# Designing a minibinder against a bacterial hexapeptide transferase

The site on this bacterial transferase hexapeptide (six repeat-containing) protein poses a mixed chemical problem. Its strands offer backbone groups that need well-aligned hydrogen-bond partners, while its aromatic and aliphatic side chains lie close to acidic loops. A binder has to cover the nonpolar surface without stranding polar groups away from water.

Target sequence: MKKSVLTGPDNYFSLYDHCYTDTDKPIIIQGAYKLNNNGHDEMIIGEGSWIGTHCAIIGDVHIGKHCVVAANSVVTKDIPDYCVVAGAPAKIIKKYDFETKEWIRNK

Starting minibinder, 66 residues: QNYRYVVEYHPDRVEIVARDKRDPSRVLSRIRFDGVPPEEASAEEEGGSVRLRTRGREMKVPPIVQ

Predicted complex (target, then binder):
């Protein structure tokens, strides 16, 4: 049975951004540079993770195992395993606690 | 910059790799989707984007911003 939820393909995945620092030139002609703000050379979407609709995953982000990225989030930083993140920029809002076996709200 | 997305299937993952058209050994970006075996995935390349479908889910990787 297909879910009747809108799951459009409006997720954006990019390791590159435009150069902008030369104020004597229009941004469009300055070229692009590879983002490395997390210290990686690739983007990883971990096993079992789910990315909501209208999300942007930007840069060298490692998203861990079994994460949830809530709809309309912008992810620019690494996400540990078993986390729920939301927002722009995305913040961790829940983590799975293996001792209690519960998803715990992150302060 | 001239690149081509290549969808690379491995036993334990799918990678969407942008490779330089003139030098395919030069990787411009790599996006790795772990836990997606090749028999459970299909990919369609269209207009500089890649659409990946697996286990009833659909994900789109749009063109690299240039």
């Amino acid at each position: 049975m297909k879910k009747s939820v809108l799951t459009g393909p409006d997720n954006y995945f990019s390791l590159y951004d435009h150069c902008y620092t030369d104020t004597d030139k229009p941004i469009i002609i300055q070229g692009a540079y590879k983002l490395n703000n997390n210290g990686h050379d690739e983007m990883i979407i971990g096993e079992g993770s789910w990315i909501g609709t209208h999300c942007a995953i930007i840069g060298d982000v490692h998203i861990g195992k079994h994460c949830v990225v809530a709809a309309n989030s912008v992810v620019t930083k690494d996400i540990p395993d078993y986390c729920v993140v939301a927002g722009a920029p995305a913040k961790i809002i829940k983590k799975y606690d293996f001792e209690t076996k519960e998803w715990i709200r992150n302060k | 910059q001239n690149y081509r997305y290549v969808v690379e299937y491995h036993p334990d993952r799918v990678e969407i790799v942008a490779r330089d058209k003139r030098d395919p050994s030069r990787v411009l970006s790599r996006i790795r989707f772990d836990g997606v075996p090749p028999e459970e995935a299909s990919a369609e390349e269209e207009g500089g984007s890649v659409r990946l479908r697996t286990r009833g889910r659909e994900m789109k990787v749009p063109p690299i911003v240039q």

All structures and binding effects described here are computed, not measured.

At the start, binder strand 3 pairs with the backbone of target Met43 and Ile45, while strand 6 and the tail reach target Pro9, Tyr12, Tyr16, His18 and Trp50. Each step mutates the incumbent, the best design up to that point.

## I64M

Carrying I64M, the modelled complex appears about as stable as the starting one. Ile64, in the binder's tail, rests against target Tyr16, and methionine does the same. Either nonpolar side chain seems adequate beside the ring in this pose. The starting design remains the incumbent.

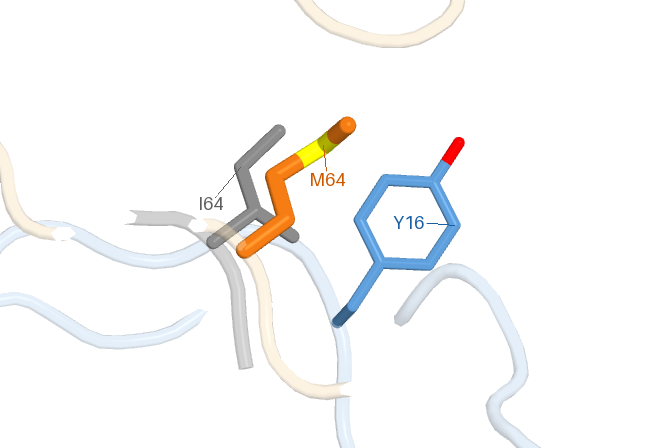
I64M is shown beside target Tyr16, with the old side chain gray, the new one orange and the target blue. The close-ups each come from a single predicted structure, whose polar contacts are dashed; some don't hold up in repeat predictions, and the text doesn't count them.

## R30Y and K60I

Engineered into the incumbent, R30Y and K60I tighten predicted binding. On strand 3, Tyr30 keeps the arginine's contact with target Glu42 and its backbone hydrogen bond to target Met43, but the salt bridges to Glu42 from binder positions 30 and 32 both disappear.

On strand 6, Ile60 lies against target Pro9 as lysine did and adds backbone hydrogen bonds to target Asn11 and Phe13. Binder Pro62 also gains contact with target Ser14. Beta-branched isoleucine favors an extended backbone, so better strand pairing may outweigh the lost charge pairs, although neither mutation is tested alone. Both carry forward.

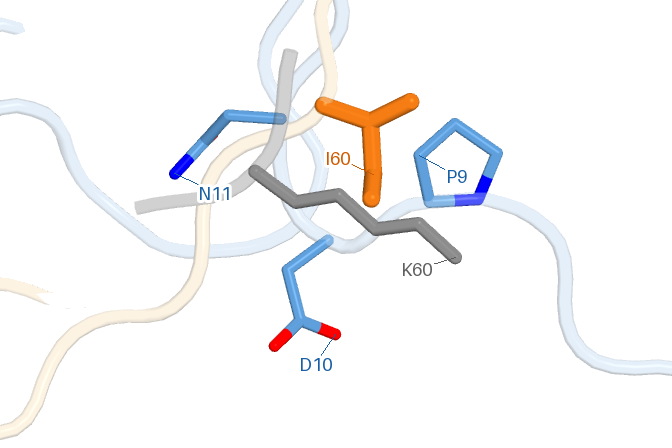
K60I is shown with target Pro9, Asp10 and Asn11.

## P62V

Carrying P62V, the binder is predicted to bind far worse than the incumbent. Pro62 on strand 6 sits against target Tyr12 and Ser14, whereas the valine variant cannot be placed reliably on the target. Proline's rigid ring may help organize the strand in this particular sequence, but there are no new contacts to check that against. Pro62 stays.

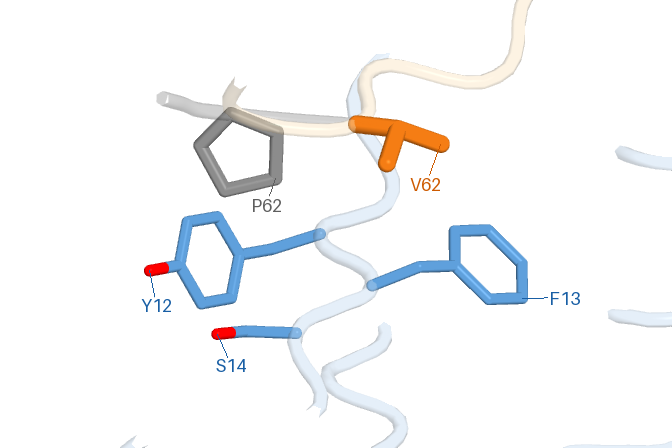
P62V is shown with target Tyr12, Phe13 and Ser14.

## L28F, S29D, I31H and D34Q

With L28F, S29D, I31H and D34Q, the modelled complex appears far less stable than the incumbent's. All four lie on strand 3. In the incumbent, Leu28 makes backbone hydrogen bonds to target Tyr16 and Lys34, Ser29 only grazes the target, and Ile31 nestles among target Phe13, Leu15 and Met43. Binder Asp34 pairs with the backbone of target Ile45 and touches Gly46 and Glu47 beyond it.

The variant has no dependable bound structure and is dropped. Putting polar histidine into a hydrophobic cluster is a plausible cause, though the other mutations could contribute.

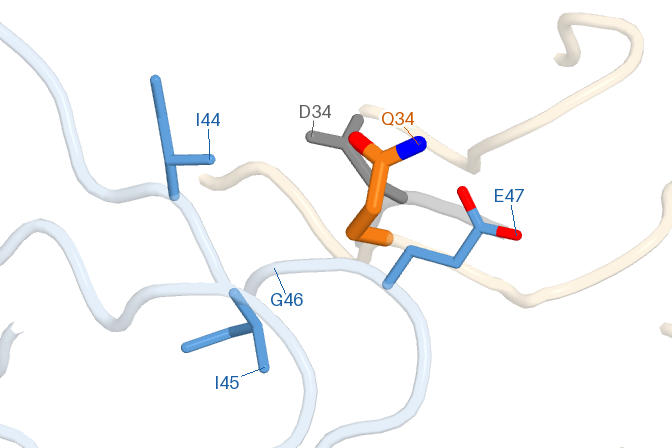
D34Q is laid onto the earlier design's pose beside target Ile44, Ile45, Gly46 and Glu47.

## R32K, R57K and E58S

Introduced together, R32K, R57K and E58S greatly loosen predicted binding. Arg32 on strand 3 bonds to the backbone of target Met43 and Ile45 and lies across target Ile44. On strand 6, Arg57 contacts target Trp50, Gly52 and Thr53 and hydrogen-bonds to the backbone of target Ile51, while Glu58 skims target Asp10 and Asn11.

No convincing placement emerges for the variant. Lysine keeps the charge but lacks arginine's flat, multi-donor guanidinium group, which might matter here, though its effect cannot be separated from that of E58S. The incumbent stands.

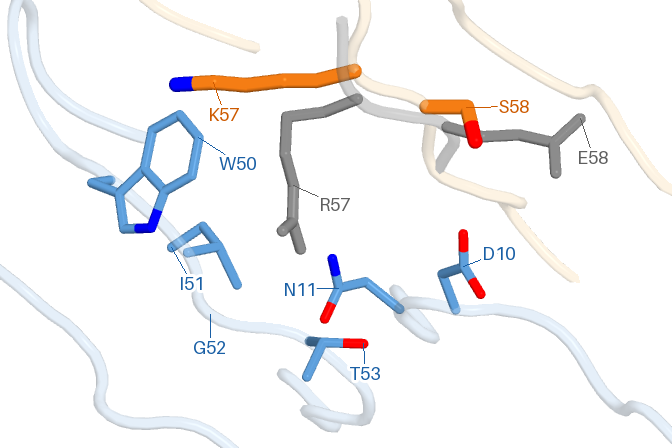
R57K and E58S are laid onto the earlier pose with target Asp10, Asn11 and Trp50 through Thr53.

## R32Q, D34R, E58F and I60V

Carrying R32Q, D34R, E58F and I60V, the binder is expected to bind much worse than the incumbent. Both pairing strands are affected: binder Arg32 and Asp34 hold the target's Met43 to Ile45 stretch, Ile60 bonds to target Asn11 and Phe13, and binder Glu58 sits at the fringe. The set rearranges charges, adds a bulky ring and shortens a nonpolar side chain. Its bound position is too uncertain to single out a cause, and nothing is kept.

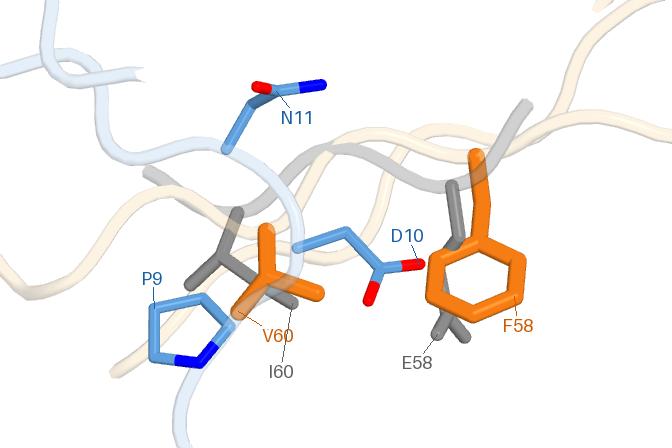
E58F and I60V are laid onto the earlier pose near target Pro9, Asp10 and Asn11.

## I60V and P62V

With I60V and P62V, the computed complex appears far less stable than the incumbent's. On strand 6, Ile60 and Pro62 cover target Pro9, Tyr12 and Ser14, and their replacements yield no trustworthy contacts. Valine generally suits strands, but that preference seems insufficient here. The result resembles P62V alone, so it says little about I60V. Both are discarded.

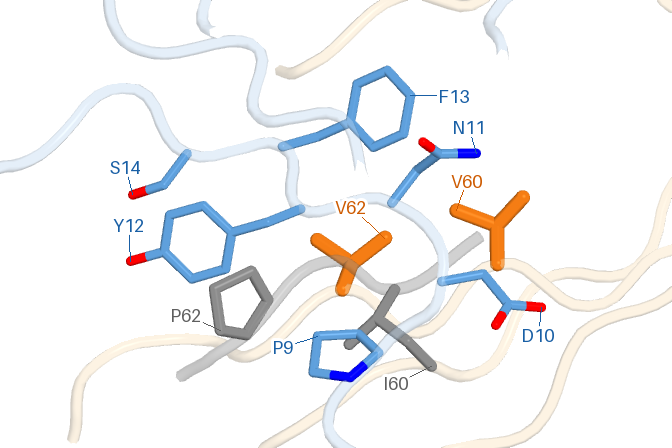
I60V and P62V are laid onto the earlier pose along target Pro9 through Ser14.

## D34M and P62A

Built into the incumbent, D34M and P62A sharply weaken predicted binding. The first removes a strand 3 carboxylate beside target Gly46 and Glu47, and the second removes the strand 6 ring that meets target Tyr12 and Ser14. The variant settles into no clear pose. This fits a dependence on Pro62 in the current background, although D34M may also cost something. Neither is retained.

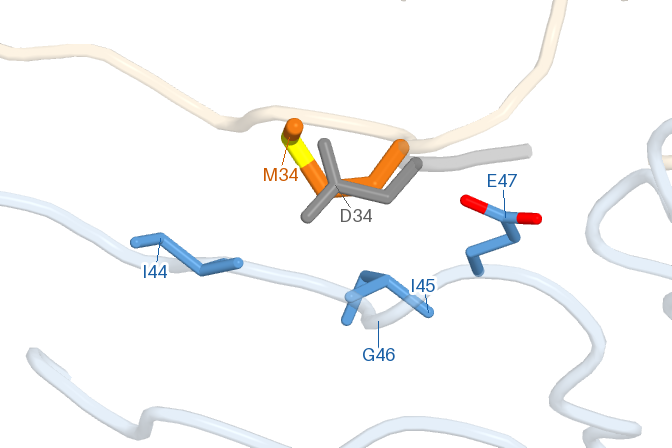
D34M is shown with target Ile44, Ile45, Gly46 and Glu47.

## Y30K, T54I, P62V and I64M

Carrying Y30K, T54I, P62V and I64M, the binder is predicted to bind better than the incumbent. Val62 keeps proline's contacts with target Tyr12 and Ser14 and adds a backbone hydrogen bond with target Phe13. Binder Lys30 preserves the contacts with target Glu42 and Met43. Ile54 on strand 5 brushes target Val5, where threonine had no steady contact, and the tail's Met64 now only grazes target Tyr16.

The whole pose shifts. Binder Arg32 regains its salt bridge to target Glu42, and binder Gly35 and Glu40 hydrogen-bond to target Ser4. In exchange, binder Leu28, Ile31 and Arg57 lose contacts with target Tyr16, Phe13 and Trp50, respectively.

Unlike proline, valine has a backbone NH available for strand pairing. Given the earlier losses with P62V, it probably needs one or more of its companions to be accommodated. All four carry forward.

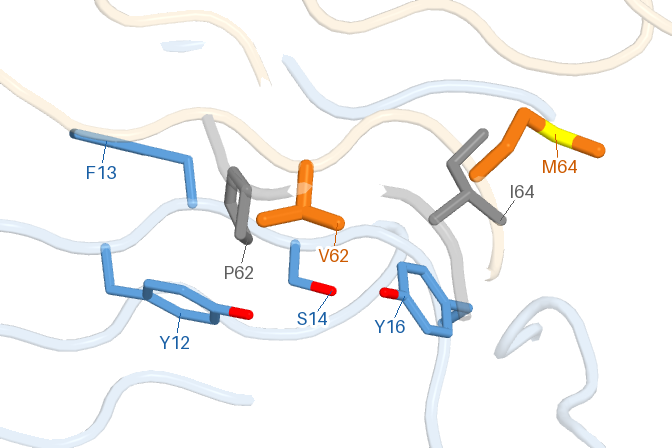
P62V and I64M are shown with target Tyr12, Phe13, Ser14 and Tyr16.

## Y5N and E8D

Carrying Y5N and E8D, the modelled complex appears more stable than the incumbent's. Both shorten side chains on strand 1, and neither position touches the target steadily before or after. The contacts do not explain the gain, which might arise through the binder's own fold. Both are kept.

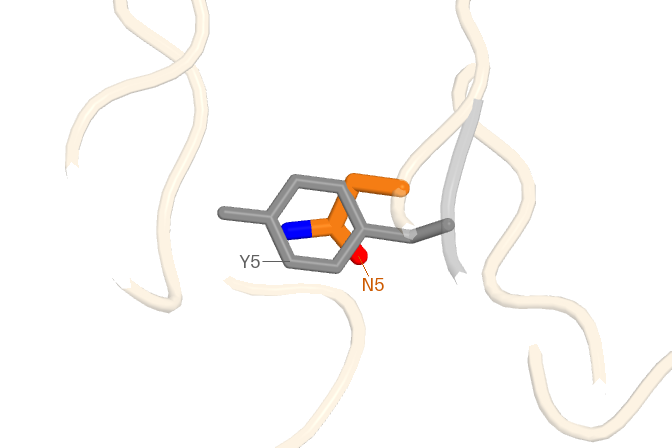
Y5N is shown with no target residue close enough to draw.

## Y9R, S49P and V65I

Engineered into the incumbent, Y9R, S49P and V65I tighten predicted binding. Position 9 on strand 1 and position 49 in a loop make no lasting target contact in either form. In the tail, Ile65 meets target Tyr16 and Ala32 as valine did, with one more carbon to offer. Elsewhere, binder Ile31 reaches target Ser14, and binder Glu58 pairs with the backbone of target Asp10. Fuller tail packing or a stiffer loop could be responsible, and the three advance together.

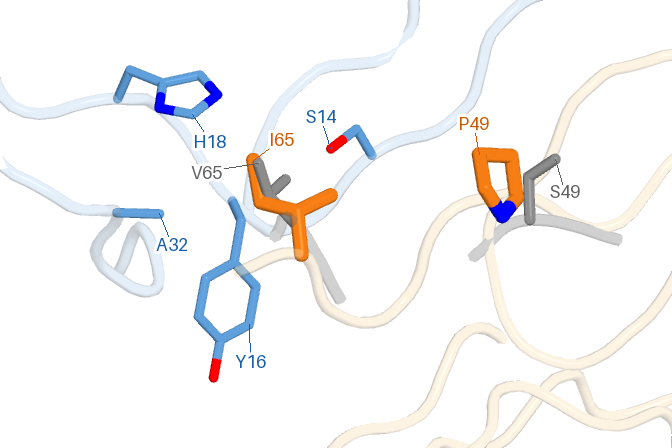
V65I and S49P are shown with target Ser14, Tyr16, His18 and Ala32.

## R57A

With R57A, the binder is expected to bind better than the incumbent. In the shifted pose, Arg57 on strand 6 leans on target Thr7 and hydrogen-bonds to its backbone. Alanine gives up that bond but fits against both Thr7 and Gly8 of the target. A methyl group may let this loop approach closely without the cost of immobilizing a long, charged side chain. Ala57 is adopted.

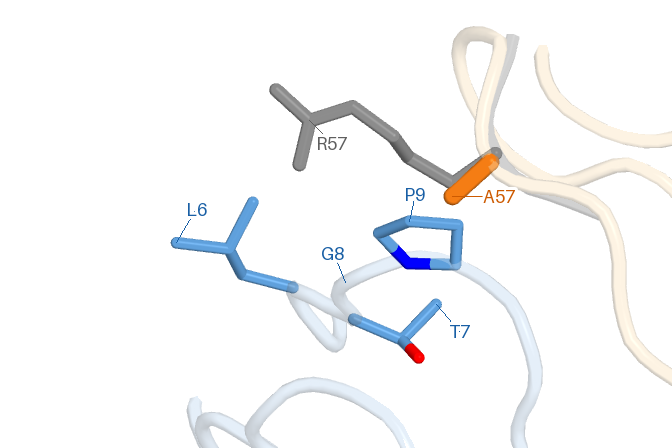
R57A is shown with target Leu6, Thr7, Gly8 and Pro9.

## K30R

Carrying K30R, the computed complex appears about as stable as the incumbent's. On strand 3, arginine turns lysine's contact with target Glu42 into a salt bridge and keeps the backbone bond to target Met43. The charge pair may repay little more than the cost of shedding water, consistent with the earlier tolerance of tyrosine here. Lys30 stays.

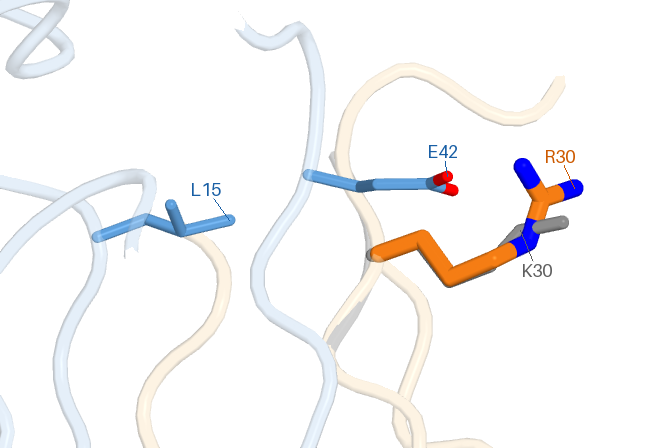
K30R is shown with target Leu15 and Glu42.

## P63L

Introduced into the incumbent, P63L greatly loosens predicted binding. Just beyond strand 6, proline and leucine alike make only glancing contact with target Leu15 and Tyr16. Binder Leu28 even gains a backbone hydrogen bond to target Lys34, and binder Lys30 a salt bridge to target Glu42, so the contacts do not account for the loss. Pro63 may serve to orient the tail, and it is retained.

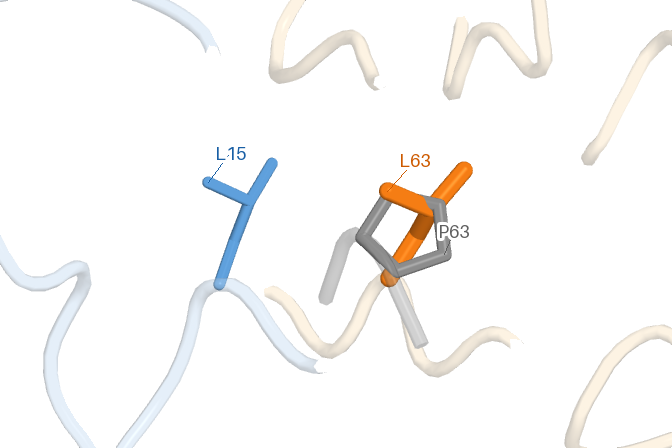
P63L is shown beside target Leu15.

## D34S and P63L

Carrying D34S and P63L, the binder is predicted to bind far worse than the incumbent. Ser34 on strand 3 keeps aspartate's contacts with target Ile45, Gly46 and Glu47 and adds a hydrogen bond to the Ile45 backbone. Binder Leu63 stays at the margin. Binder Leu28 and Ser29 engage target Lys34, while binder Arg32 loses its salt bridge to target Glu42. Since P63L alone causes a large loss, the worth of serine remains open. Both are dropped.

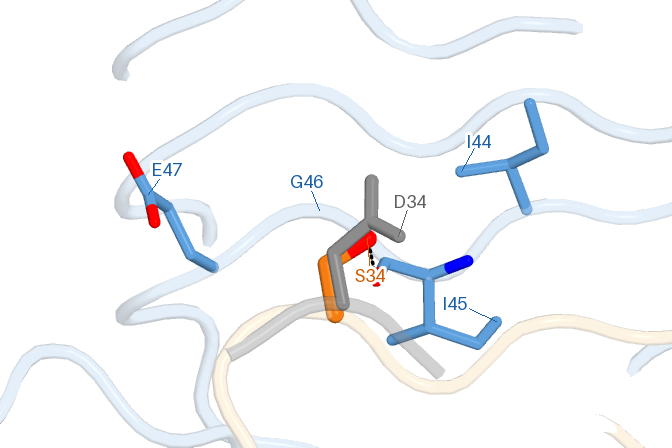
D34S is shown with target Ile44, Ile45, Gly46 and Glu47.

## M64I

With M64I, the modelled complex appears far less stable than the incumbent's. Both tail residues lie against target Tyr16, so the contacts offer no explanation. The two were interchangeable in the starting design, which suggests that flexible, unbranched methionine matters only in the later sequence and pose. Met64 stays.

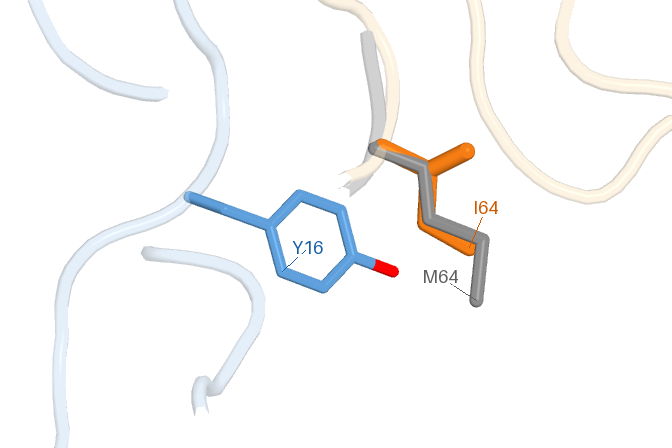
M64I is shown beside target Tyr16.

## K30R, I60E, V62D and M64I

Engineered into the incumbent, K30R, I60E, V62D and M64I greatly loosen predicted binding. On strand 6, Glu60 keeps its backbone bonds but loses isoleucine's packing against target Tyr12. Binder Asp62 also leaves that ring and stops pairing with target Leu15, though it bonds to target Phe13 and Ser14. Binder Arg30 retains only its backbone bond to target Met43, and binder Ile64 still meets target Tyr16.

Binder Leu28 and Pro63 gain backbone bonds, and binder Ile65 trades target Ala32 for Asp17. Carboxylates are probably poor cover for an aromatic ring, but M64I alone could explain a large loss. The set is rejected.

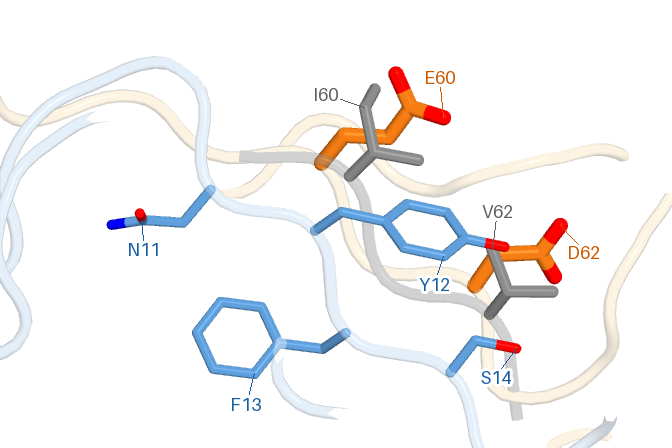
V62D and I60E are shown with target Asn11, Tyr12, Phe13 and Ser14.

## The resulting design

The best design is the incumbent established by R57A, predicted to bind far better than the start and with a confidently modelled interface. It carries Y5N, E8D, Y9R, R30K, S49P, T54I, R57A, K60I, P62V, I64M and V65I.

Final sequence: QNYRNVVDRHPDRVEIVARDKRDPSRVLSKIRFDGVPPEEASAEEEGGPVRLRIRGAEMIVVPMIQ

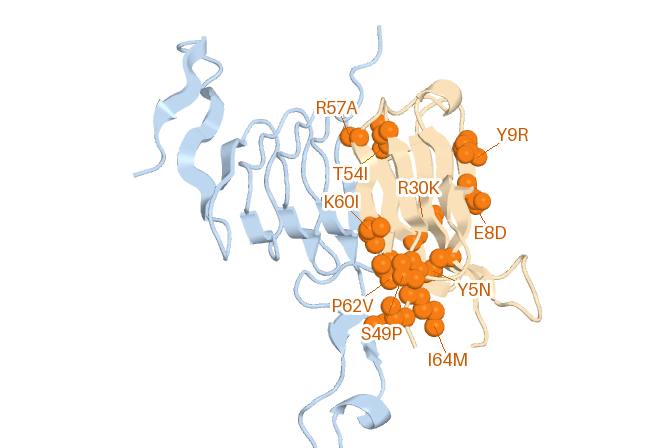
The final complex is shown with the target pale blue, the binder pale orange and side chains that differ from the start as orange spheres.

## What this target wants

The predictions favor two binder strands paired with target backbone. On strand 3, positions 30, 32 and 34 bond to target Met43 and Ile45, while hydrophobic Ile31 and Phe33 cover target Phe13, Leu15, Met43 and Ile45. Binder position 30 accepts lysine or arginine. Binder Arg32, which bridges to target Glu42, and binder Asp34 are sensible defaults, though neither is varied alone.

On strand 6, positions 58, 60 and 62 pair with target Asp10, Asn11, Phe13 and Leu15. The favored design puts branched, nonpolar side chains at 60 and 62 against target Tyr12, with binder Met59 and Val61 against target Phe13. In this pose the predictions prefer small alanine at 57, proline at 63 and methionine at 64, which joins binder Ile65 on target Tyr16.

They argue against leucine at 63 and, in the final background, isoleucine at 64. Polar residues at 31 and acids at 60 and 62 are also suspect, on the weaker evidence of combined mutations. An extra salt bridge or hydrogen bond is no assurance of better predicted binding, and preferences at 62 and 64 deserve rechecking whenever the pose moves.